# Side-chain replacements in a nanobody against a bacterial protein

The target was a bacterial type I restriction enzyme R protein N-terminal domain-containing protein.

Target sequence: MSEELLQRNLLESPGKIGIWDFYNIGATSVKTLKEYGIIRNVDYGEVEKKKIDGLIVQRKKVIAVIEYKKPSEFRTLSQQEKAIKQEIQVAKKLDSKIIIAT

Starting nanobody, numbered sequentially along the chain: QVQLVESGGRLVQTGGSLRLSCAASGDTFSLIIVGWFRQAPGKEREFVAAILWQVGTTYYADSVAGRFTISRDNAKNTVALQMNSLKPEDTAIYYCAALTFDSRTGEFNYWGQGTQVTVSS

Modelled complex:
Amino acid sequence: MSEELLQRNLLESPGKIGIWDFYNIGATSVKTLKEYGIIRNVDYGEVEKKKIDGLIVQRKKVIAVIEYKKPSEFRTLSQQEKAIKQEIQVAKKLDSKIIIAT
Amino acid sequence: QVQLVESGGRLVQTGGSLRLSCAASGDTFSLIIVGWFRQAPGKEREFVAAILWQVGTTYYADSVAGRFTISRDNAKNTVALQMNSLKPEDTAIYYCAALTFDSRTGEFNYWGQGTQVTVSS
């Protein structure tokens, strides 16, 4: 199964935990999430091109964005700051919490 | 690989309280969601409560909302389910379950053995 087909399937059929939808989709842009109607259809500005590894959503409200980091990518203070800087920008614009999975 | 071990299930009277505990070990940094499910004899397993491991946001089934509280002890890698105002219909085997980053379908992929809760009339 191609990466694109797997990603499309997950965007259309997320995991369900009550009214929470869990999208473990791999690098997917905010713009794509908007296009699929997963998040609200508004202007997210600069973060629309940013990619996230997953999200948890309740009725288009993003509860948390998820980023996967390898331990080697998350060892130094500089790497930690770099690793969360983009996610903070995305989380702020989406009004969500941040989960870093290692 | 995550291991989950439940404890605390026992017999209690209607209106009573009980606290279940779930100890998580192994790759606990991969945990995204930890939850409780229950299964009564002859019935399908049903969702009870969930907590987002890192951030603490919770969600409850309608049948237990206001009576049950899920919480996490960060220092001990444990999740608890405080059950108050227990009713006979809460009788079930209670399972702790985890959803990790490895779960590609978004389903809970690690399960404990279960702990029996029995609520007498």

All structures and binding outcomes were computed, and none was tested by experiment.

Step 1. L99V and R104L altered the binder's CDR3, where Leu99 rested on target Phe22 and Arg104 grazed target Leu10 and Asn24. The pair was expected to weaken the complex, and the starting sequence remained the working design. No reliable pose emerged, so the loss could not be traced to the shorter side chain or the missing charge.

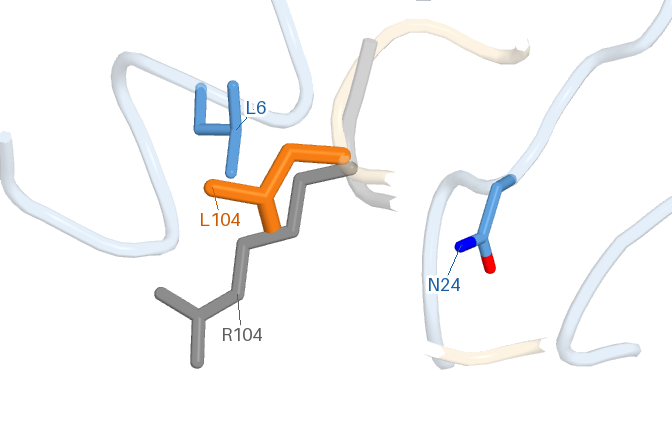
R104L beside target Leu6 and Asn24, with the old side chain gray, the new one orange and the target blue. Only one of the repeated predictions is pictured each time, with dashes for its possible hydrogen bonds; the text follows the consensus of the predictions, so the two can differ.

Step 2. Y59F was combined with F101L. In CDR2, Tyr59 lay along target Ile17 through Trp20 and hydrogen-bonded to the Ile19 backbone; in CDR3, Phe101 met target Tyr68 and bonded to Asn24 through its backbone. The variant was the weaker predicted binder and was dropped. Its placement was uncertain, but phenylalanine lacks the hydroxyl with which tyrosine can bond to a backbone.

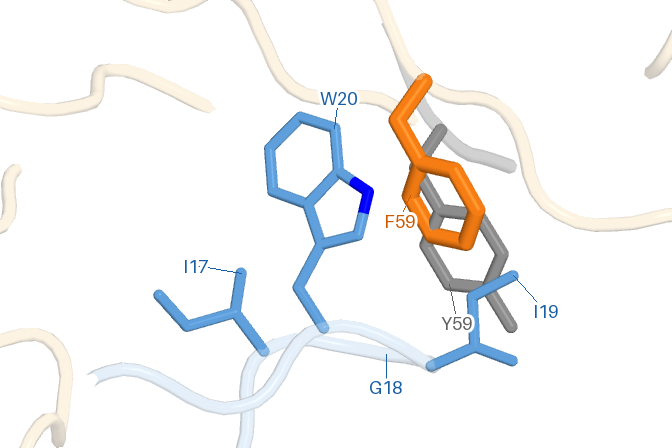
Y59F with target Ile17, Gly18, Ile19 and Trp20.

Step 3. F101L alone changed the ring lying against target Tyr68. The model suggested about equally potent binding, and Phe101 stayed. Leucine reached target Tyr68 and Thr102, although the backbone bond to Asn24 disappeared. The ring thus seemed dispensable, which cast suspicion on Y59F in step 2.

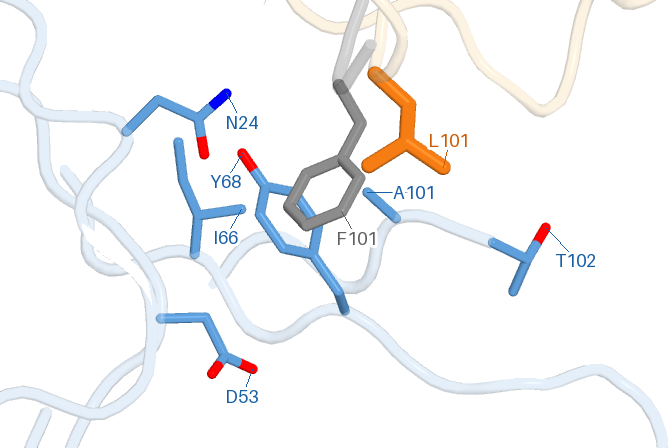
F101L among target residues including Asn24, Tyr68 and Thr102.

Step 4. Y59F was paired with F108V, removing the hydroxyl near target Ile19 and a CDR3 ring that contacted target Ile17. The computed verdict was unfavorable, and neither was kept. The variant could not be positioned with confidence. The result was consistent with a useful hydroxyl, though reduced cover for Ile17 could also have mattered.

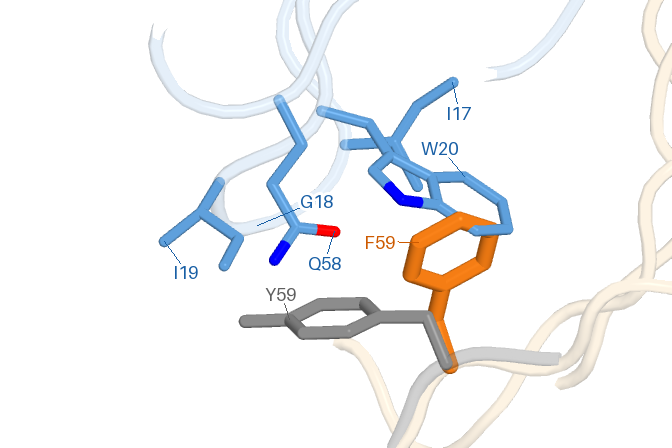
Y59F, overlaid on the earlier design's pose, with target Ile17 through Trp20 and Gln58.

Step 5. L99K put a charged residue in place of the leucine against target Phe22. It was expected to leave the complex essentially unchanged, and Leu99 was retained. Lysine also lay against Phe22, its methylene chain presumably standing in for leucine's hydrocarbon surface.

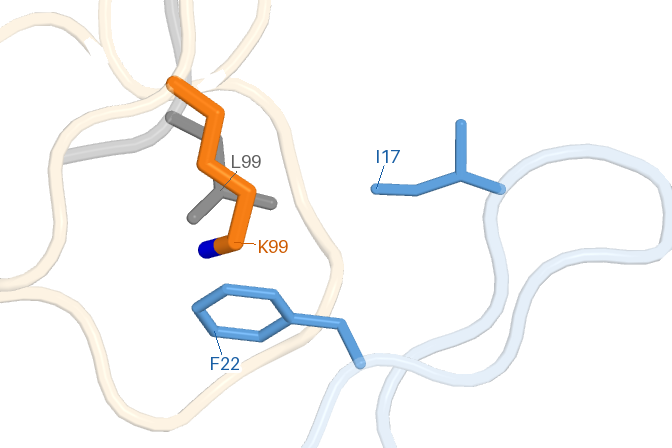
L99K beside target Ile17 and Phe22.

Step 6. T57V and F101W changed the CDR2 threonine touching target Trp20 and the ring touching target Tyr68. The variant was predicted to be neither stronger nor weaker and was set aside. Val57 additionally reached target Ile63 and Lys97, while Trp101 spread across Asn24, Asp53, Gly54, Ile66, Tyr68 and Ala101. Broader contact evidently did not guarantee a better interface.

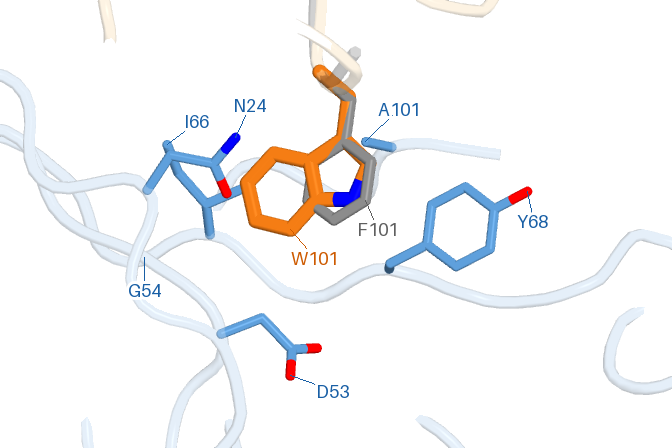
F101W with target Asn24, Asp53, Gly54, Ile66, Tyr68 and Ala101.

Step 7. T57A and F101K revisited the same binder positions, beside target Trp20 and Tyr68 respectively. The model indicated more potent binding, and this became the working design. Ala57 only brushed Trp20. Lys101 preserved the Tyr68 contact and Asn24 bond, and also met target Thr102, hydrogen-bonding to its backbone. A flexible chain with a polar tip may have suited this site, but the packing of binder Ile33, Leu52 and Leu99 shifted too, and neither replacement was isolated.

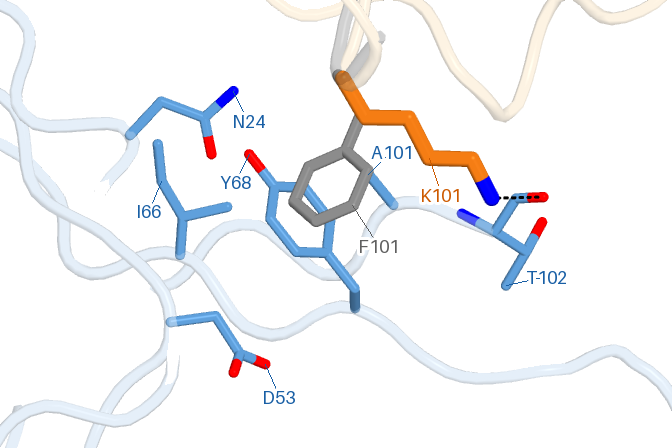
F101K near target Asn24, Asp53, Tyr68 and Thr102.

Step 8. F29G removed a CDR1 side chain from a residue whose only target contact was a backbone-to-backbone hydrogen bond with Thr102. The predicted verdict was favorable, and Gly29 was carried forward. The same bond persisted, so the contacts did not explain the gain. Glycine's conformational freedom may have let the loop settle more easily.

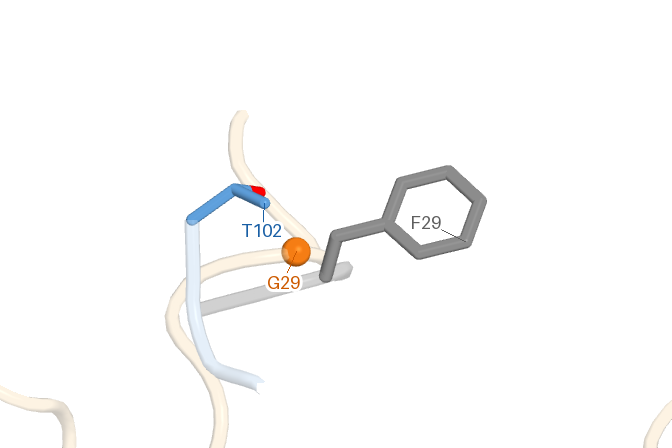
F29G beside target Thr102.

Step 9. A50V enlarged a CDR2 residue that scarcely reached target Trp20. It was expected to weaken the complex and was not adopted. Valine contacted both Ile17 and Trp20, but among other shifts, binder Ile33 lost Trp20, Leu52 lost Ile63 and Leu99 lost Ile17. The branched side chain probably disturbed its neighbors' fit.

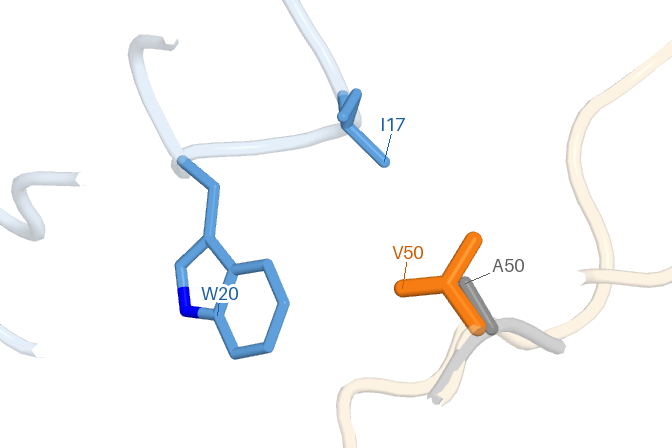
A50V with target Ile17 and Trp20.

Step 10. A50G and G106L removed the methyl near target Trp20 and added a side chain to a CDR3 glycine that skirted target Gly15, Ile17 and Phe22. The variant was a far weaker predicted binder and was discarded. With no dependable pose, crowding at position 106 and lost support at position 50 were both possible causes.

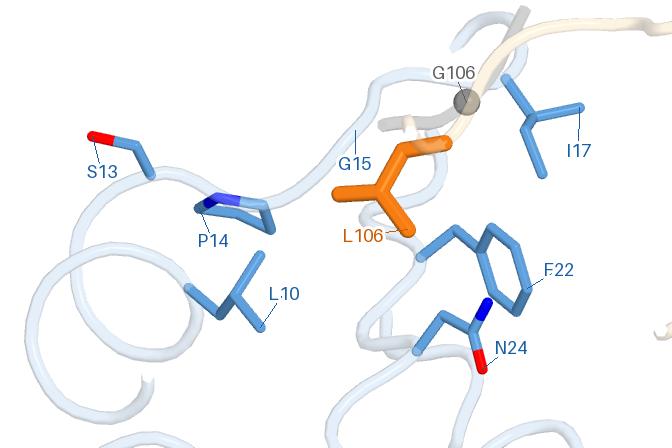
G106L amid target residues including Leu10, Gly15, Ile17 and Phe22.

Step 11. G29L was combined with T105G. Gly29 bonded to the target Thr102 backbone, while Thr105 in CDR3 lightly touched target Leu10, Gly15 and Lys16. The model pointed to much less potent binding, and the working design stood. Leu29 kept its bond and Gly105 gained one to the Gly15 backbone, but binder Arg104 lost a salt bridge it had by then formed with target Glu3. Restored bulk at position 29 or a loosened CDR3 could have been responsible.

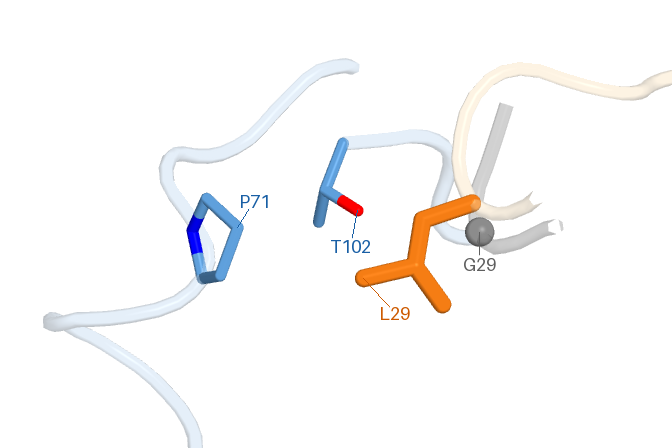
G29L near target Pro71 and Thr102.

Step 12. A57M and G106F enlarged two small binder residues, one at the edge of target Trp20 and the other close to Gly15, Ile17 and Phe22. The computed verdict was strongly unfavorable, and both were rejected. No trustworthy pose was obtained. Together with step 10, this suggested little room at position 106, although methionine might have contributed.

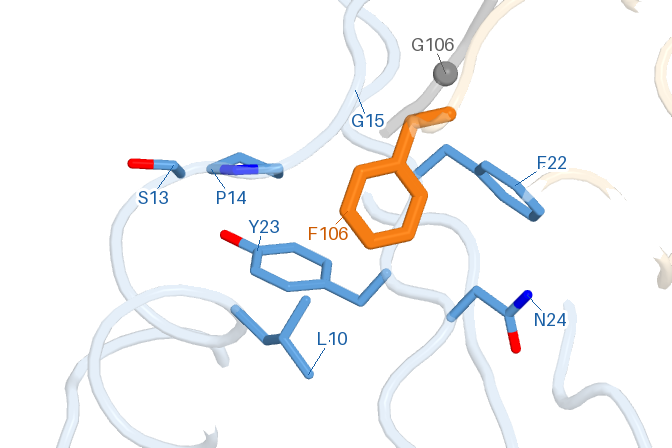
G106F among target residues including Leu10, Pro14, Gly15 and Phe22.

Step 13. L31I in CDR1 and D102F in CDR3 changed residues with no persistent target contact. The pair was expected to strengthen the complex and entered the working design. Ile31 still made no steady contact, Phe102 just grazed target Asn24, and neighboring Lys101 gained contact with target Ala101. These small changes hardly explained the result; an indirect effect on loop shape or charge was possible.

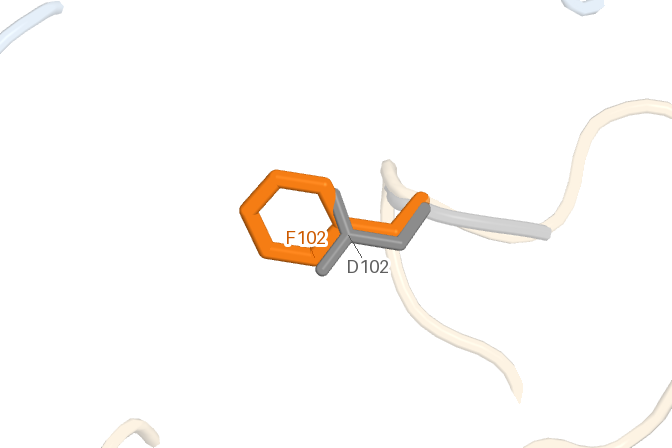
D102F, with no target residue near enough to be drawn.

Step 14. S30R and L52Y replaced a CDR1 serine bordering target Thr102 and a CDR2 leucine nestled against target Trp20, Ile56 and Ile63. The variant was predicted to be much the weaker binder and was abandoned. Arg30 only skimmed Ala101 and Thr102. Tyr52 kept leucine's partners and added Ile99, but binder Ala50 lost contact with Trp20, and Lys101 with Ala101. Tyrosine may have overfilled the hydrophobic patch, though arginine could not be excluded.

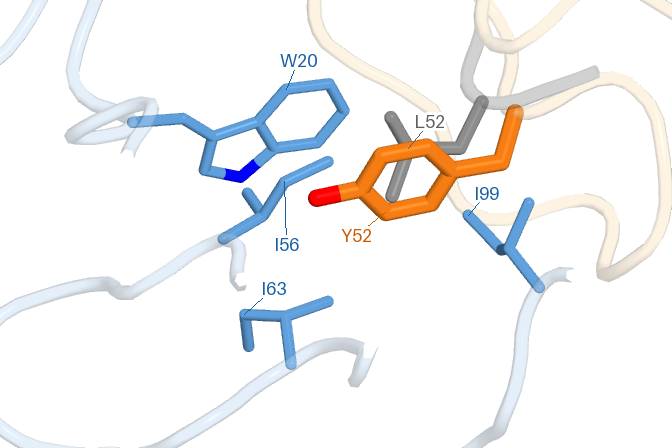
L52Y against target Trp20, Ile56, Ile63 and Ile99.

Step 15. Y59N and T100G changed the tyrosine then lying along target Gly18, Ile19 and Trp20, and a CDR3 threonine without a steady partner. Binding was modelled as more potent, and both were carried forward. Asn59 retained those contacts and hydrogen-bonded to the backbones of Ile17 and Ile19, while Gly100 lightly touched target Asn24. An amide can both donate and accept hydrogen bonds, which plausibly suited this exposed backbone, but Gly100 may have shared the credit.

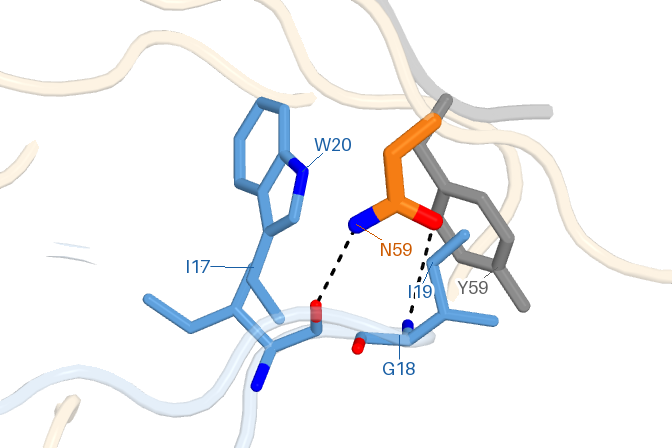
Y59N alongside target Ile17, Gly18, Ile19 and Trp20.

Step 16. N59L and T105S replaced the amide bonded to target Ile17 and Ile19 and trimmed the threonine near target Leu10, Gly15 and Lys16. The predicted verdict was unfavorable, so neither was kept. Leu59 still lay along Gly18 through Trp20 but made neither hydrogen bond, suggesting that shape alone was insufficient. Ser105 no longer reached Leu10, and the Arg104 salt bridge to target Glu3 vanished, as it had when Thr105 was replaced in step 11.

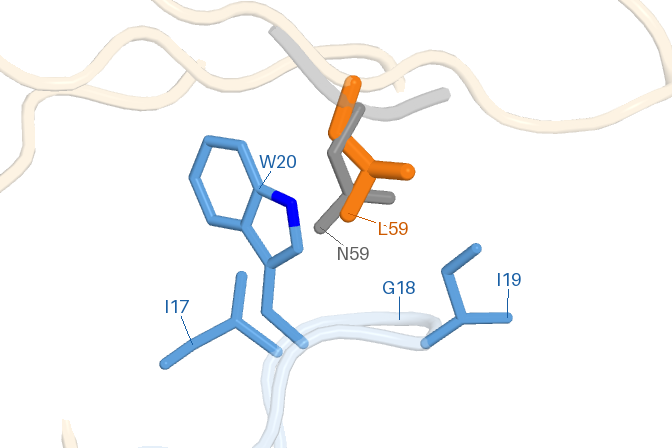
N59L with target Ile17, Gly18, Ile19 and Trp20.

Step 17. K101L and R104N removed two positive charges from CDR3. Lys101 touched target Tyr68 and Thr102; Arg104 paired with target Glu3, lay against Leu6 and Leu10, and bonded to the Asn24 and Ile25 backbones. The change was expected to weaken the complex and was not retained. Leu101 kept Tyr68 and its backbone bond to Asn24 but lost Thr102, and Asn104 managed only a hydrogen bond to Asn24. Arginine's reach and charge seemed the larger loss, though the two effects were not separated.

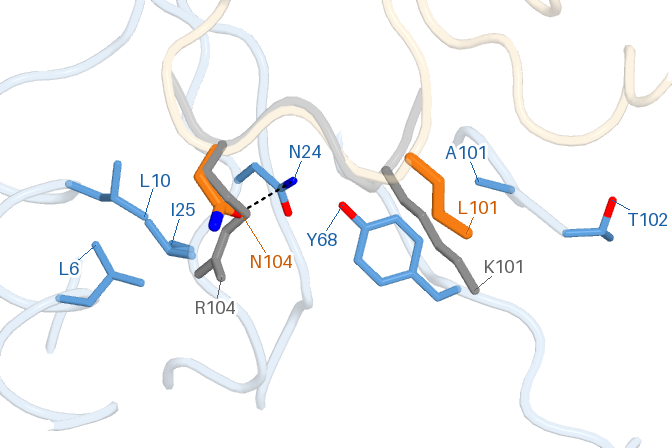
R104N and K101L with target residues including Leu6, Leu10, Asn24, Ile25, Tyr68 and Thr102.

Step 18. F102L replaced the binder ring that just reached target Asn24. The variant was computed to bind about as well as the working design, and Phe102 stayed. Leucine made no lasting contact, implying that neither the ring nor its marginal contact was essential.

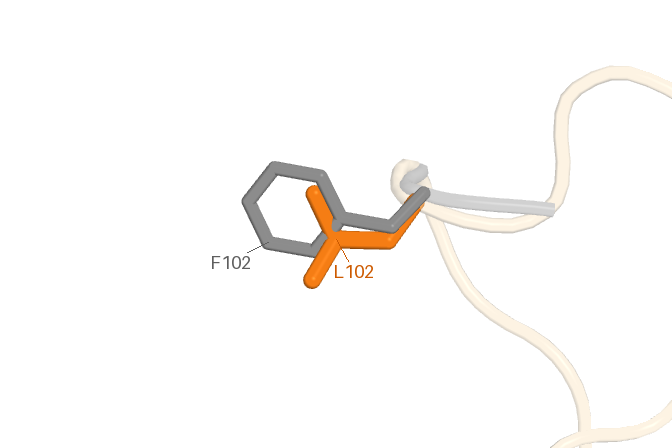
F102L, with no target residue within drawing range.

Step 19. N59Y and G106Q restored tyrosine where asparagine bonded to target Ile17 and Ile19, and lengthened the glycine near target Gly15, Ile17 and Phe22. The model indicated far less potent binding, and both were rejected. Tyr59 kept the Ile19 bond but not the Ile17 bond. Gln106 bonded to the backbones of target Leu10, Ser13 and Asn24 and pressed against Pro14, Phe22 and Tyr23. Meanwhile, binder Ile33 and Ala50 lost Trp20, and Leu52 lost Ile63. Glutamine may have wedged the surfaces out of register, adding to any cost of losing asparagine.

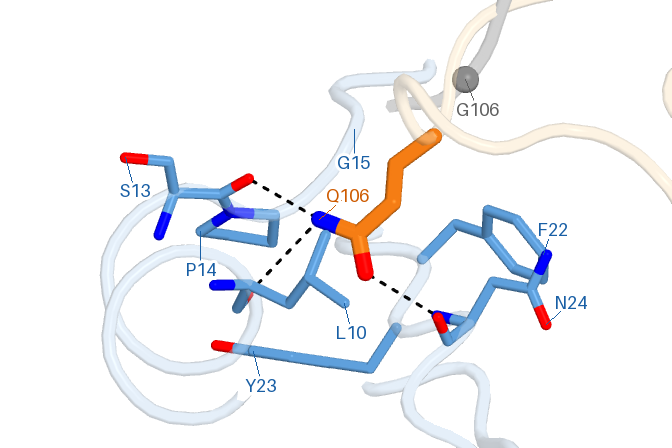
G106Q among target Leu10, Ser13, Pro14, Gly15, Phe22, Tyr23 and Asn24.

The best design was that of step 15, carrying F29G, L31I, T57A, Y59N, T100G, F101K and D102F. It was predicted to bind far better than the starting nanobody, with a confidently modelled interface.

Final sequence: QVQLVESGGRLVQTGGSLRLSCAASGDTGSIIIVGWFRQAPGKEREFVAAILWQVGATNYADSVAGRFTISRDNAKNTVALQMNSLKPEDTAIYYCAALGKFSRTGEFNYWGQGTQVTVSS

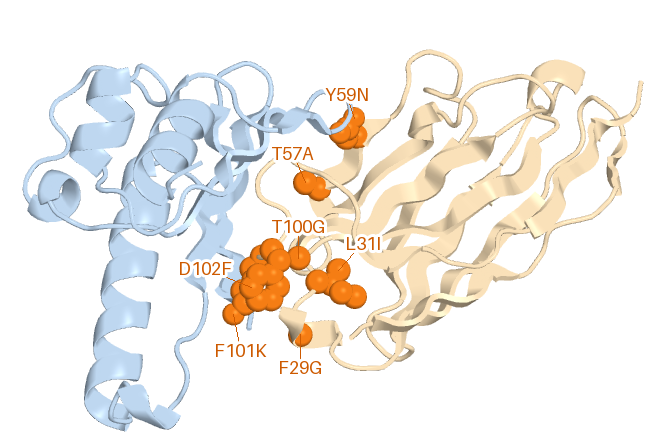
The final complex, with the target pale blue, the binder pale orange and the side chains that differ from the start as orange spheres.

The predictions favored close-fitting nonpolar side chains over the target's hydrophobic strands. Binder Ile33, Ala50 and Leu52 covered Trp20, with Leu52 also reaching Ile56 and Ile63. Ile32 and Leu99 covered Phe22, although lysine served equally at 99, and Phe108 covered Ile17. Gln54 and Val55, never varied, met the strand from Lys97 to Ile100.

Around this patch, the predictions favored polar groups matched to the target's backbone and charge: asparagine at binder position 59 for Ile17 and Ile19, lysine at 101 beside Tyr68 and Thr102, and arginine at 104 for Glu3 and the Asn24 and Ile25 backbones. Glycine was preferred at 29, where the backbone made the contact.

The changes to avoid were added bulk at 50, 52 or 106, a purely nonpolar residue at 59, and loss of Arg104 or Thr105. Of these, only A50V was tried alone, so the rest remained inferences from paired replacements. Added contacts often brought no predicted gain, particularly when the existing packing around Trp20 was disturbed.